Engineer: The target is a DUF2493 domain-containing protein from metagenomes.

Target sequence: MRFAIVGSRTFNDSILFEGILWDFLRIRRGTIPQDTIISGGAKGADSLAKKYATEESVPYLEFPAEWDKYGKRAGYLRNQTIVDNCDMVLAFWKGVSKGTQDTIEKAKKAKKPTFIVYI

Starting minibinder: MSKKEKYKKKNKKKLKKQKEKAEKLEKEFDENSPEEFPELKEQMKELLEIMEILLEKVDPRFDLPEAIDSLAEYMDKIIEEIKKQ

Folding the sequences together gives this model.
């Protein structure tokens, strides 16, 4: 299963992040993890996702925004790509950021399970 | 009982009902179509595992109502795909 990790660019609570992911990923493990982490490659939650995937040897896919190609729309296009390629979304959201809200709304429109952790 | 505790208990009941519905559907698949719909069966199994996580280990910072609603929509999608078969 592909879990998209989205969230605040200022989120750096690795203990909270790892605790949440451990519950979601570990309980689904048989002998070997079959889950993949997806992120946008940004700072904050995305960086914690990359670090976690590296340290735990979890498969990782990154969909960075193409700012040079699409300018201001690059973030929104990248968010759609993330949602299109994931099975579920795990969001670490301060309740106000438009980037994280956009991904959440896209995931809900696609009827993909969406889990919001307020930070 | 505080307002927050009533809210959590109500949502936990709702999630438990959704889990029971999914379990019943999974049994129906196994009994009536033992070798059919392998992808849908896998999706249902994943759904059930996530529902169990939310019932037992949910951090209070989770938006539990949103999680319940999104899982219910996903289950409805699976049911619709079954009806097309």
């Amino acid at each position: 299963m592909r879990f998209a990790i989205v969230g605040s660019r200022t989120f750096n609570d690795s203990i909270l992040f790892e605790g949440i992911l451990w519950d979601f990923l570990r309980i689904r493990r048989g002998t070997i993890p079959q889950d993949t982490i997806i992120s946008g490659g940004a700072k904050g939650a995305d960086s914690l996702a990359k670090k976690y995937a590296t340290e735990e040897s979890v498969p990782y896919l990154e969909f960075p925004a193409e700012w040079d190609k699409y300018g201001k729309r690059a973030g929104y296009l990248r968010n759609q790509t993330i949602v299109d390629n994931c099975d579920m979304v795990l969001a670490f959201w301060k309740g106000v950021s438009k980037g994280t809200q956009d991904t959440i709304e896209k995931a809900k429109k696609a009827k993909k399970p969406t889990f919001i952790v307020y930070i | 009982m505080s307002k927050k505790e009533k809210y959590k208990k109500k949502n936990k009941k709702k999630l438990k009902k959704q889990k029971e519905k999914a379990e019943k559907l999974e049994k129906e698949f196994d009994e009536n179509s033992p070798e059919e719909f392998p992808e849908l069966k896998e999706q249902m199994k994943e759904l059930l595992e996530i529902m169990e996580i939310l019932l037992e280990k949910v951090d209070p910072r989770f938006d539990l109502p949103e999680a319940i609603d999104s899982l219910a929509e996903y289950m409805d999608k699976i049911i619709e795909e079954i009806k097309k078969q």

Analyst: Structures and outcomes here are computed, not measured, so every verdict on binding reflects a predicted interface.

Engineer: What does Arg61→Phe + Tyr74→Phe do to the starting binder?

Analyst: It is expected to hurt badly. In the parent, loop residue Arg61 touches target Leu16 and makes a backbone hydrogen bond with target Tyr118, while Tyr74 in helix 3 rests against target Pro113. The variant has no reliable placement, and neither swap can be singled out.

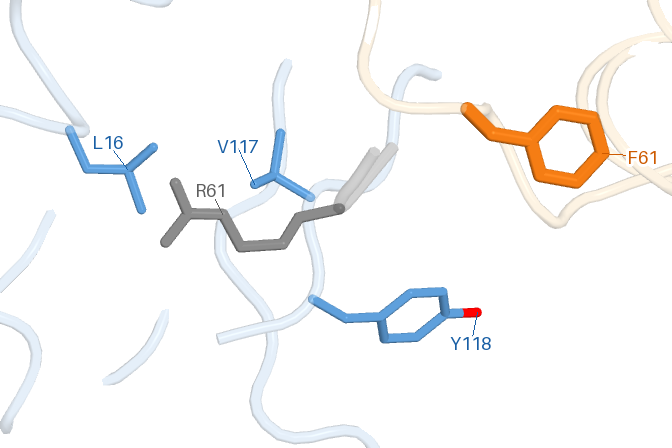
Arg61→Phe is overlaid on the parent's pose near target Leu16, Val117 and Tyr118, with the old side chain gray, the new one orange and target residues blue. Throughout, dashed lines are the polar contacts of just the one model drawn; the text follows the consensus of the predictions, so the two can differ.

Engineer: And Lys4→Leu + Ile53→Ser + Glu56→Lys?

Analyst: That scores below the parent. Binder positions 4 and 56 have no lasting target contact before or after. Ile53 in helix 2 lies against target Ile27, whereas serine only grazes target Asp23. Losing that hydrophobic pairing is a plausible cause, though not isolated.

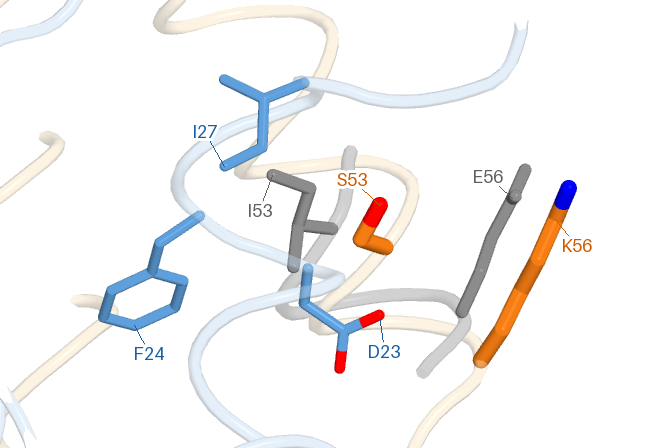
Ile53→Ser and Glu56→Lys appear with target Asp23, Phe24 and Ile27.

Engineer: What about Glu66→Asn + Leu71→Glu, in helix 3?

Analyst: The modelled interaction gets weaker. Asn66 trades a salt bridge with target Lys108 for hydrogen bonds to that lysine and the target's Thr114 backbone. Glu71 loses leucine's contacts with target Pro113 and Phe115, and the binder shifts. A charge probably suits that nonpolar patch poorly.

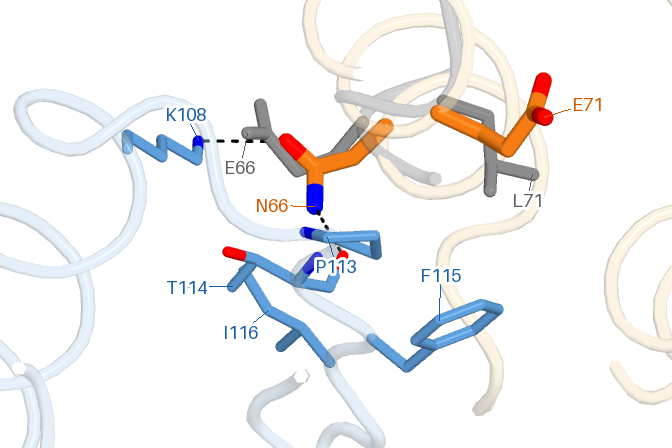
Glu66→Asn and Leu71→Glu are shown with target Lys108 and Pro113 through Ile116.

Engineer: How does Glu49→Ala + Asp63→Asn fare?

Analyst: It is predicted to be very damaging. Glu49 in helix 2 only brushes target Arg28, but loop residue Asp63 makes a backbone hydrogen bond with target Ile116 and both touches and hydrogen-bonds to target Tyr118. That makes Asp63 the likelier source, although the variant has no dependable pose to inspect.

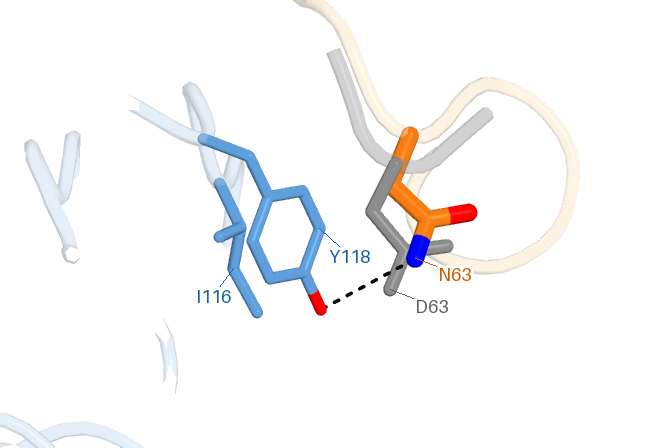
Asp63→Asn is drawn beside target Ile116 and Tyr118.

Engineer: And Asp63→Met alone?

Analyst: It scores far below the parent, with no convincing docked arrangement. Methionine is longer and lacks the carboxylate, so I infer that this spot beside the target's strand needs a compact polar group.

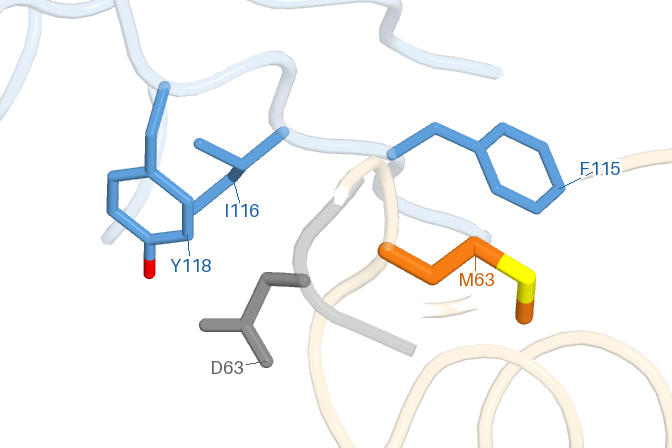
Asp63→Met appears with target Phe115, Ile116 and Tyr118.

Engineer: What happens with Ser70→Leu?

Analyst: The modelled interaction gets much weaker. Ser70 in helix 3 nestles against target Pro113 and Thr114, hydrogen-bonding to the latter's backbone. Leucine has no hydroxyl and probably crowds the site; the binder finds no clear position.

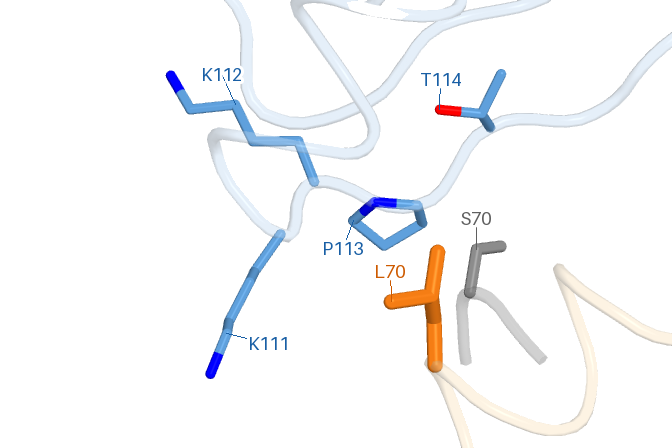
Ser70→Leu is shown with target Lys111 through Thr114.

Engineer: How about Phe62→Tyr + Lys77→Ala?

Analyst: That pair is expected to hurt severely, leaving the complex uncertain. Loop residue Phe62 sits among target Ile20, Phe24, Leu90, Phe115 and Val117, while Lys77 in helix 3 just skims target Ala110. Burying a hydroxyl in that hydrophobic pocket could be costly, but the swaps aren't separated.

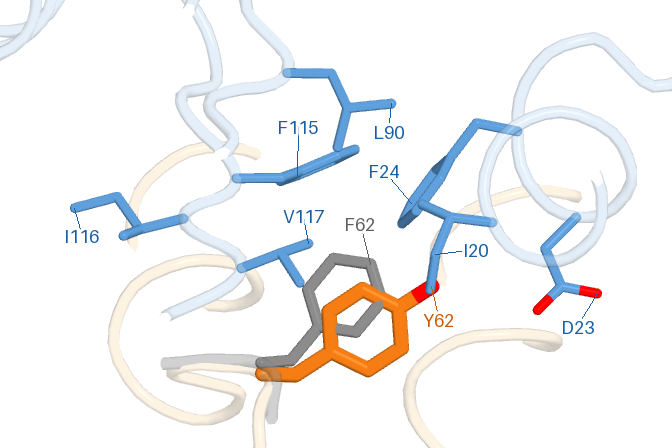
Phe62→Tyr is drawn with target residues including Ile20, Phe24, Leu90, Phe115 and Val117.

Engineer: And Ile50→Val + Asp63→Ile + Leu71→Phe?

Analyst: The variant falls far below the parent and cannot be placed reliably. It shortens Ile50, which meets target Met88 and Phe115 from helix 2, enlarges Leu71 beside target Pro113, and removes Asp63's polar side chain. The last might suffice, given the methionine result.

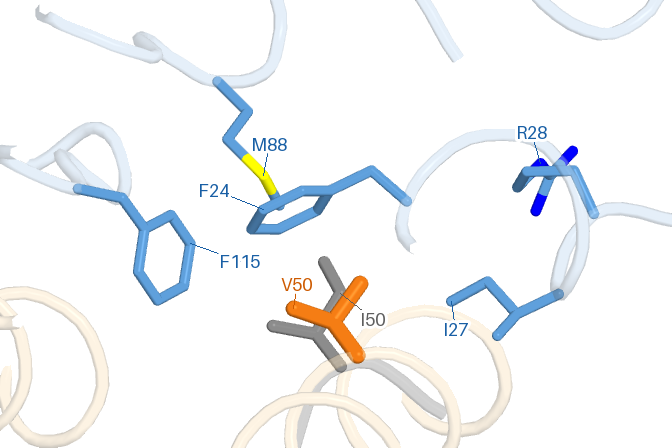
Ile50→Val appears with target Phe24, Ile27, Arg28, Met88 and Phe115.

Engineer: What does Asp63→Ser do?

Analyst: It is predicted to be damaging, though less so than methionine. Serine keeps the backbone bond with target Ile116 and still touches target Tyr118, but loses the hydrogen bond to that tyrosine. Binder Glu66 also loses its packing with target Lys108. Small size seems to preserve the pose without replacing the carboxylate.

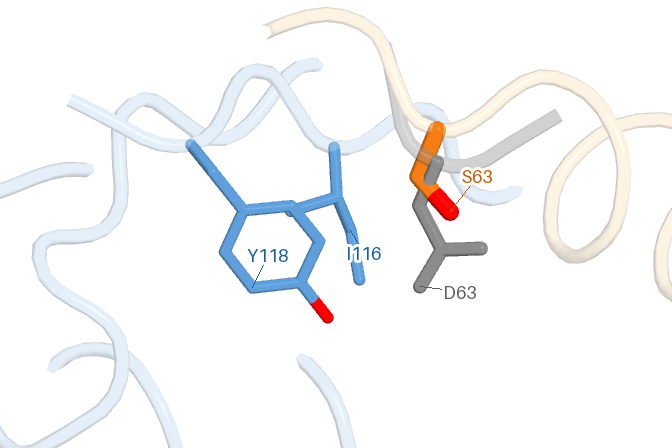
Asp63→Ser is shown beside target Ile116 and Tyr118.

Engineer: And Ser70→Tyr?

Analyst: The modelled interaction weakens sharply, with no credible pose. Tyrosine has a hydroxyl, but at the far end of a large ring, presumably unable to reproduce serine's close bond to the target's Thr114 backbone.

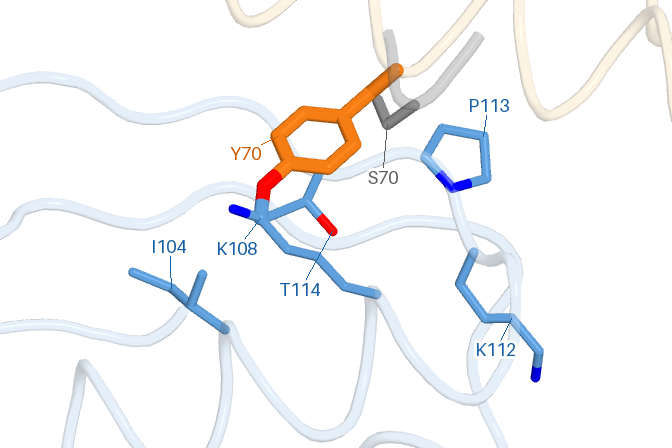
Ser70→Tyr appears with target Ile104, Lys108 and Lys112 through Thr114.

Engineer: What about Glu49→Arg + Ser70→Asp?

Analyst: It scores far below the parent, and its placement is unresolved. Arg49 brings positive charge near target Arg28, while Asp70 is larger than serine and cannot donate a side-chain hydrogen bond to the target backbone. Either could contribute.

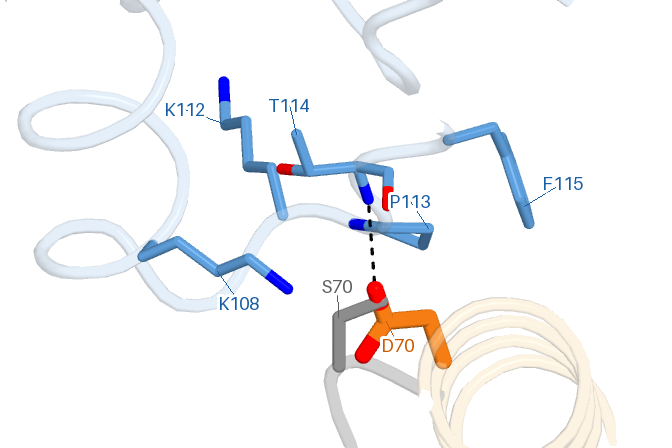
Ser70→Asp is drawn with target Lys108 and Lys112 through Phe115.

Engineer: How does Glu46→Ala fare?

Analyst: It is expected to help, and becomes the parent. Position 46 in helix 2 still touches target Met1 but gives up its salt bridge with target Arg28. Binder Glu49 takes over that bridge, Glu56 forms one with target Arg26, and Glu52 meets target Ile27. The gain may come from these neighbours settling differently.

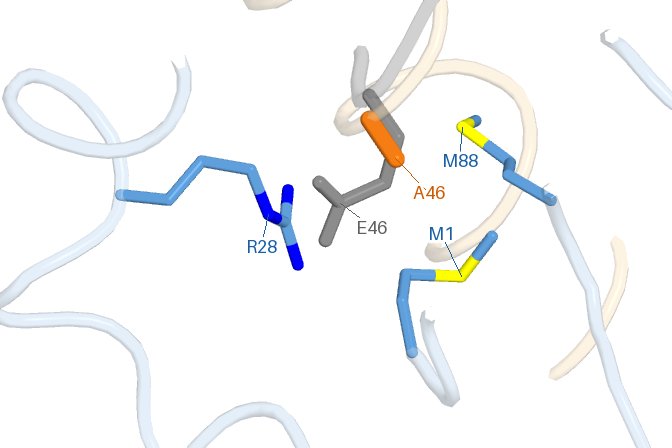
Glu46→Ala is shown with target Met1, Arg28 and Met88.

Engineer: From there, Phe62→Asp + Glu66→His?

Analyst: The pair is predicted to be highly damaging, with no trustworthy pose. Aspartate replaces the ring in the hydrophobic pocket with a charge, and histidine removes the acid paired with target Lys108. Both look unfavorable, but their shares are unknown.

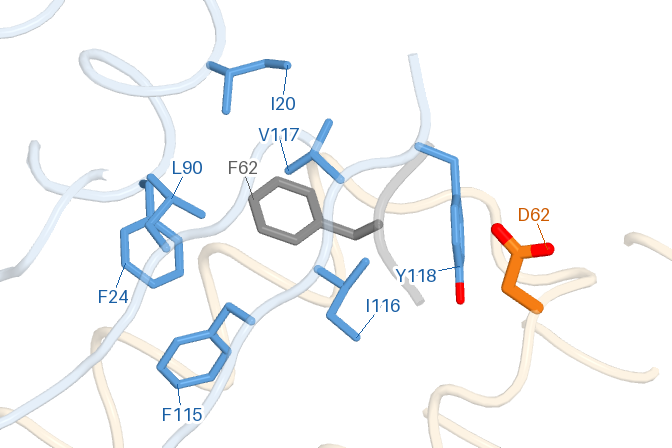
Phe62→Asp is overlaid on the parent's pose with target Ile20, Phe24, Leu90 and Phe115 through Tyr118.

Engineer: And Gln43→Leu, in helix 2?

Analyst: It scores below the parent. Leucine reaches target Met1, where glutamine has no lasting contact, but binder Glu52 lets go of target Ile27 and binder Asp59 of target Ile20. Those distant losses may outweigh the new contact.

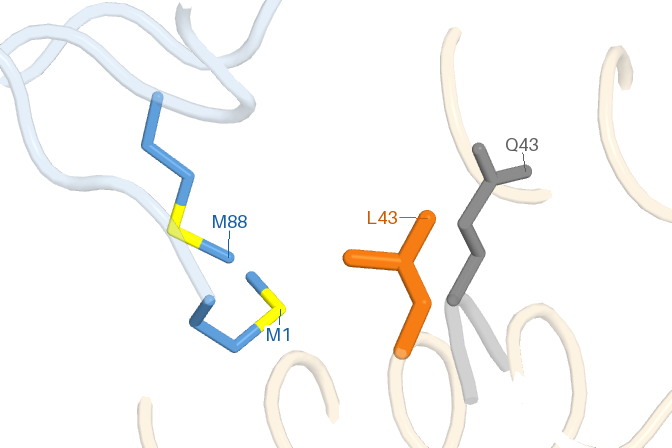
Gln43→Leu appears beside target Met1 and Met88.

Engineer: What about Ala46→Glu + Asp63→Glu?

Analyst: The modelled interaction gets far weaker, and the pose is uncertain. Restoring Glu46 makes this the starting binder with only Asp63 changed, which implicates Glu63. The charge is retained, so reach toward target Tyr118 apparently matters too.

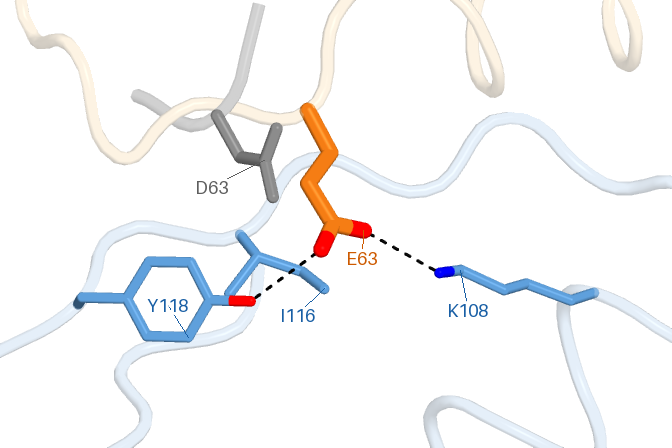
Asp63→Glu is drawn with target Lys108, Ile116 and Tyr118.

Engineer: How does Leu47→Phe + Leu71→Val do?

Analyst: It is predicted to be advantageous, and both swaps carry forward. Leu47 in helix 2 has no persistent target contact, whereas phenylalanine reaches target Met1, Met88, Pro113 and Phe115. Val71 keeps target Pro113 but releases Phe115, perhaps making room for the ring. Binder Lys57 gains a salt bridge with target Asp23, while binder Glu49 loses its bridge and Ala46 leaves target Met1. Filling the hydrophobic patch probably matters, but neither swap is isolated.

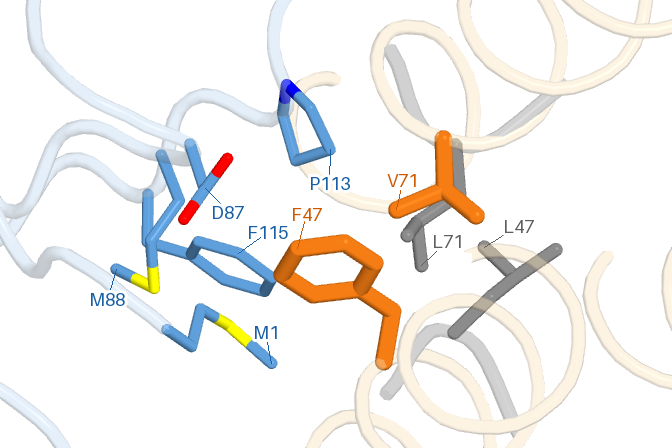
Leu47→Phe and Leu71→Val are shown with target Met1, Asp87, Met88, Pro113 and Phe115.

Engineer: And Glu42→Arg + Gln43→Leu + Met75→Gln?

Analyst: Together they score above the parent and are kept. In helix 2, Glu42 only grazes target Arg28, while Arg42 lies against target Thr31. Gln43 touches target Met1 in this parent, and leucine adds target Asp87. Position 75 in helix 3 has no stable target contact either way, and binder Glu73 loses target Lys111. Leu43 alone was expected to hurt earlier, so its companions or the changed parent may explain the difference.

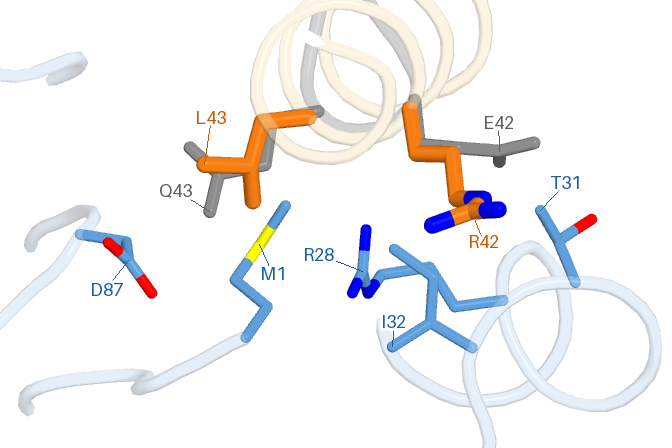
Gln43→Leu and Glu42→Arg appear with target Met1, Arg28, Thr31, Ile32 and Asp87.

Engineer: Which design comes out best overall?

Analyst: That one, carrying Glu42→Arg + Gln43→Leu + Glu46→Ala + Leu47→Phe + Leu71→Val + Met75→Gln. Its predicted interface is confident and scores far above the start.

Final sequence: MSKKEKYKKKNKKKLKKQKEKAEKLEKEFDENSPEEFPELKRLMKAFLEIMEILLEKVDPRFDLPEAIDSVAEYQDKIIEEIKKQ

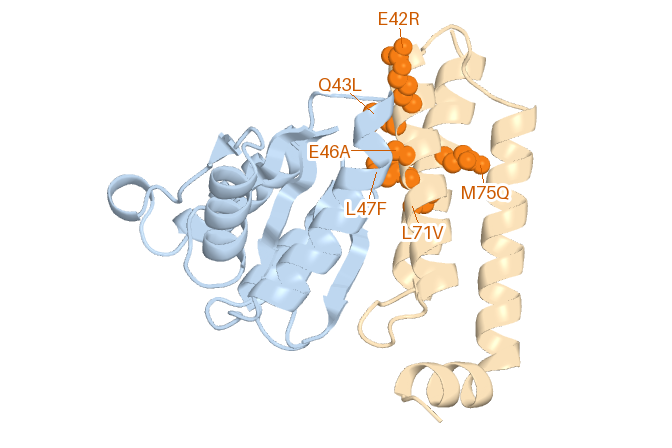
The whole final complex has the target in pale blue, the binder in pale orange and side chains differing from the start as orange spheres.

Engineer: What does this target want from a binder?

Analyst: The predictions favor a hydrophobic centre with closely fitted polar anchors. Binder Asp63 supplies a short acid beside target Ile116 and Tyr118, and binder Ser70 a small hydroxyl at the target's Thr114 backbone. Every variant altering either scores lower, and bulky replacements are especially worth avoiding.

On evidence from combined swaps, they also favor binder Phe62 against target Ile20, Phe24 and Val117, and Phe47 with a compact Val71 over the patch around target Pro113 and Phe115. Avoid polar or charged groups there. Keep binder Ile50 and Ile53 hydrophobic against target Ile27, and retain Arg61 and Tyr74, whose individual roles remain unresolved.

At the edges, the best model pairs binder Glu66 with target Lys108 and binder Lys57 with target Asp23. Yet alanine is favored over a salt-bridging glutamate at binder position 46, so judge each contact by what happens across the whole interface.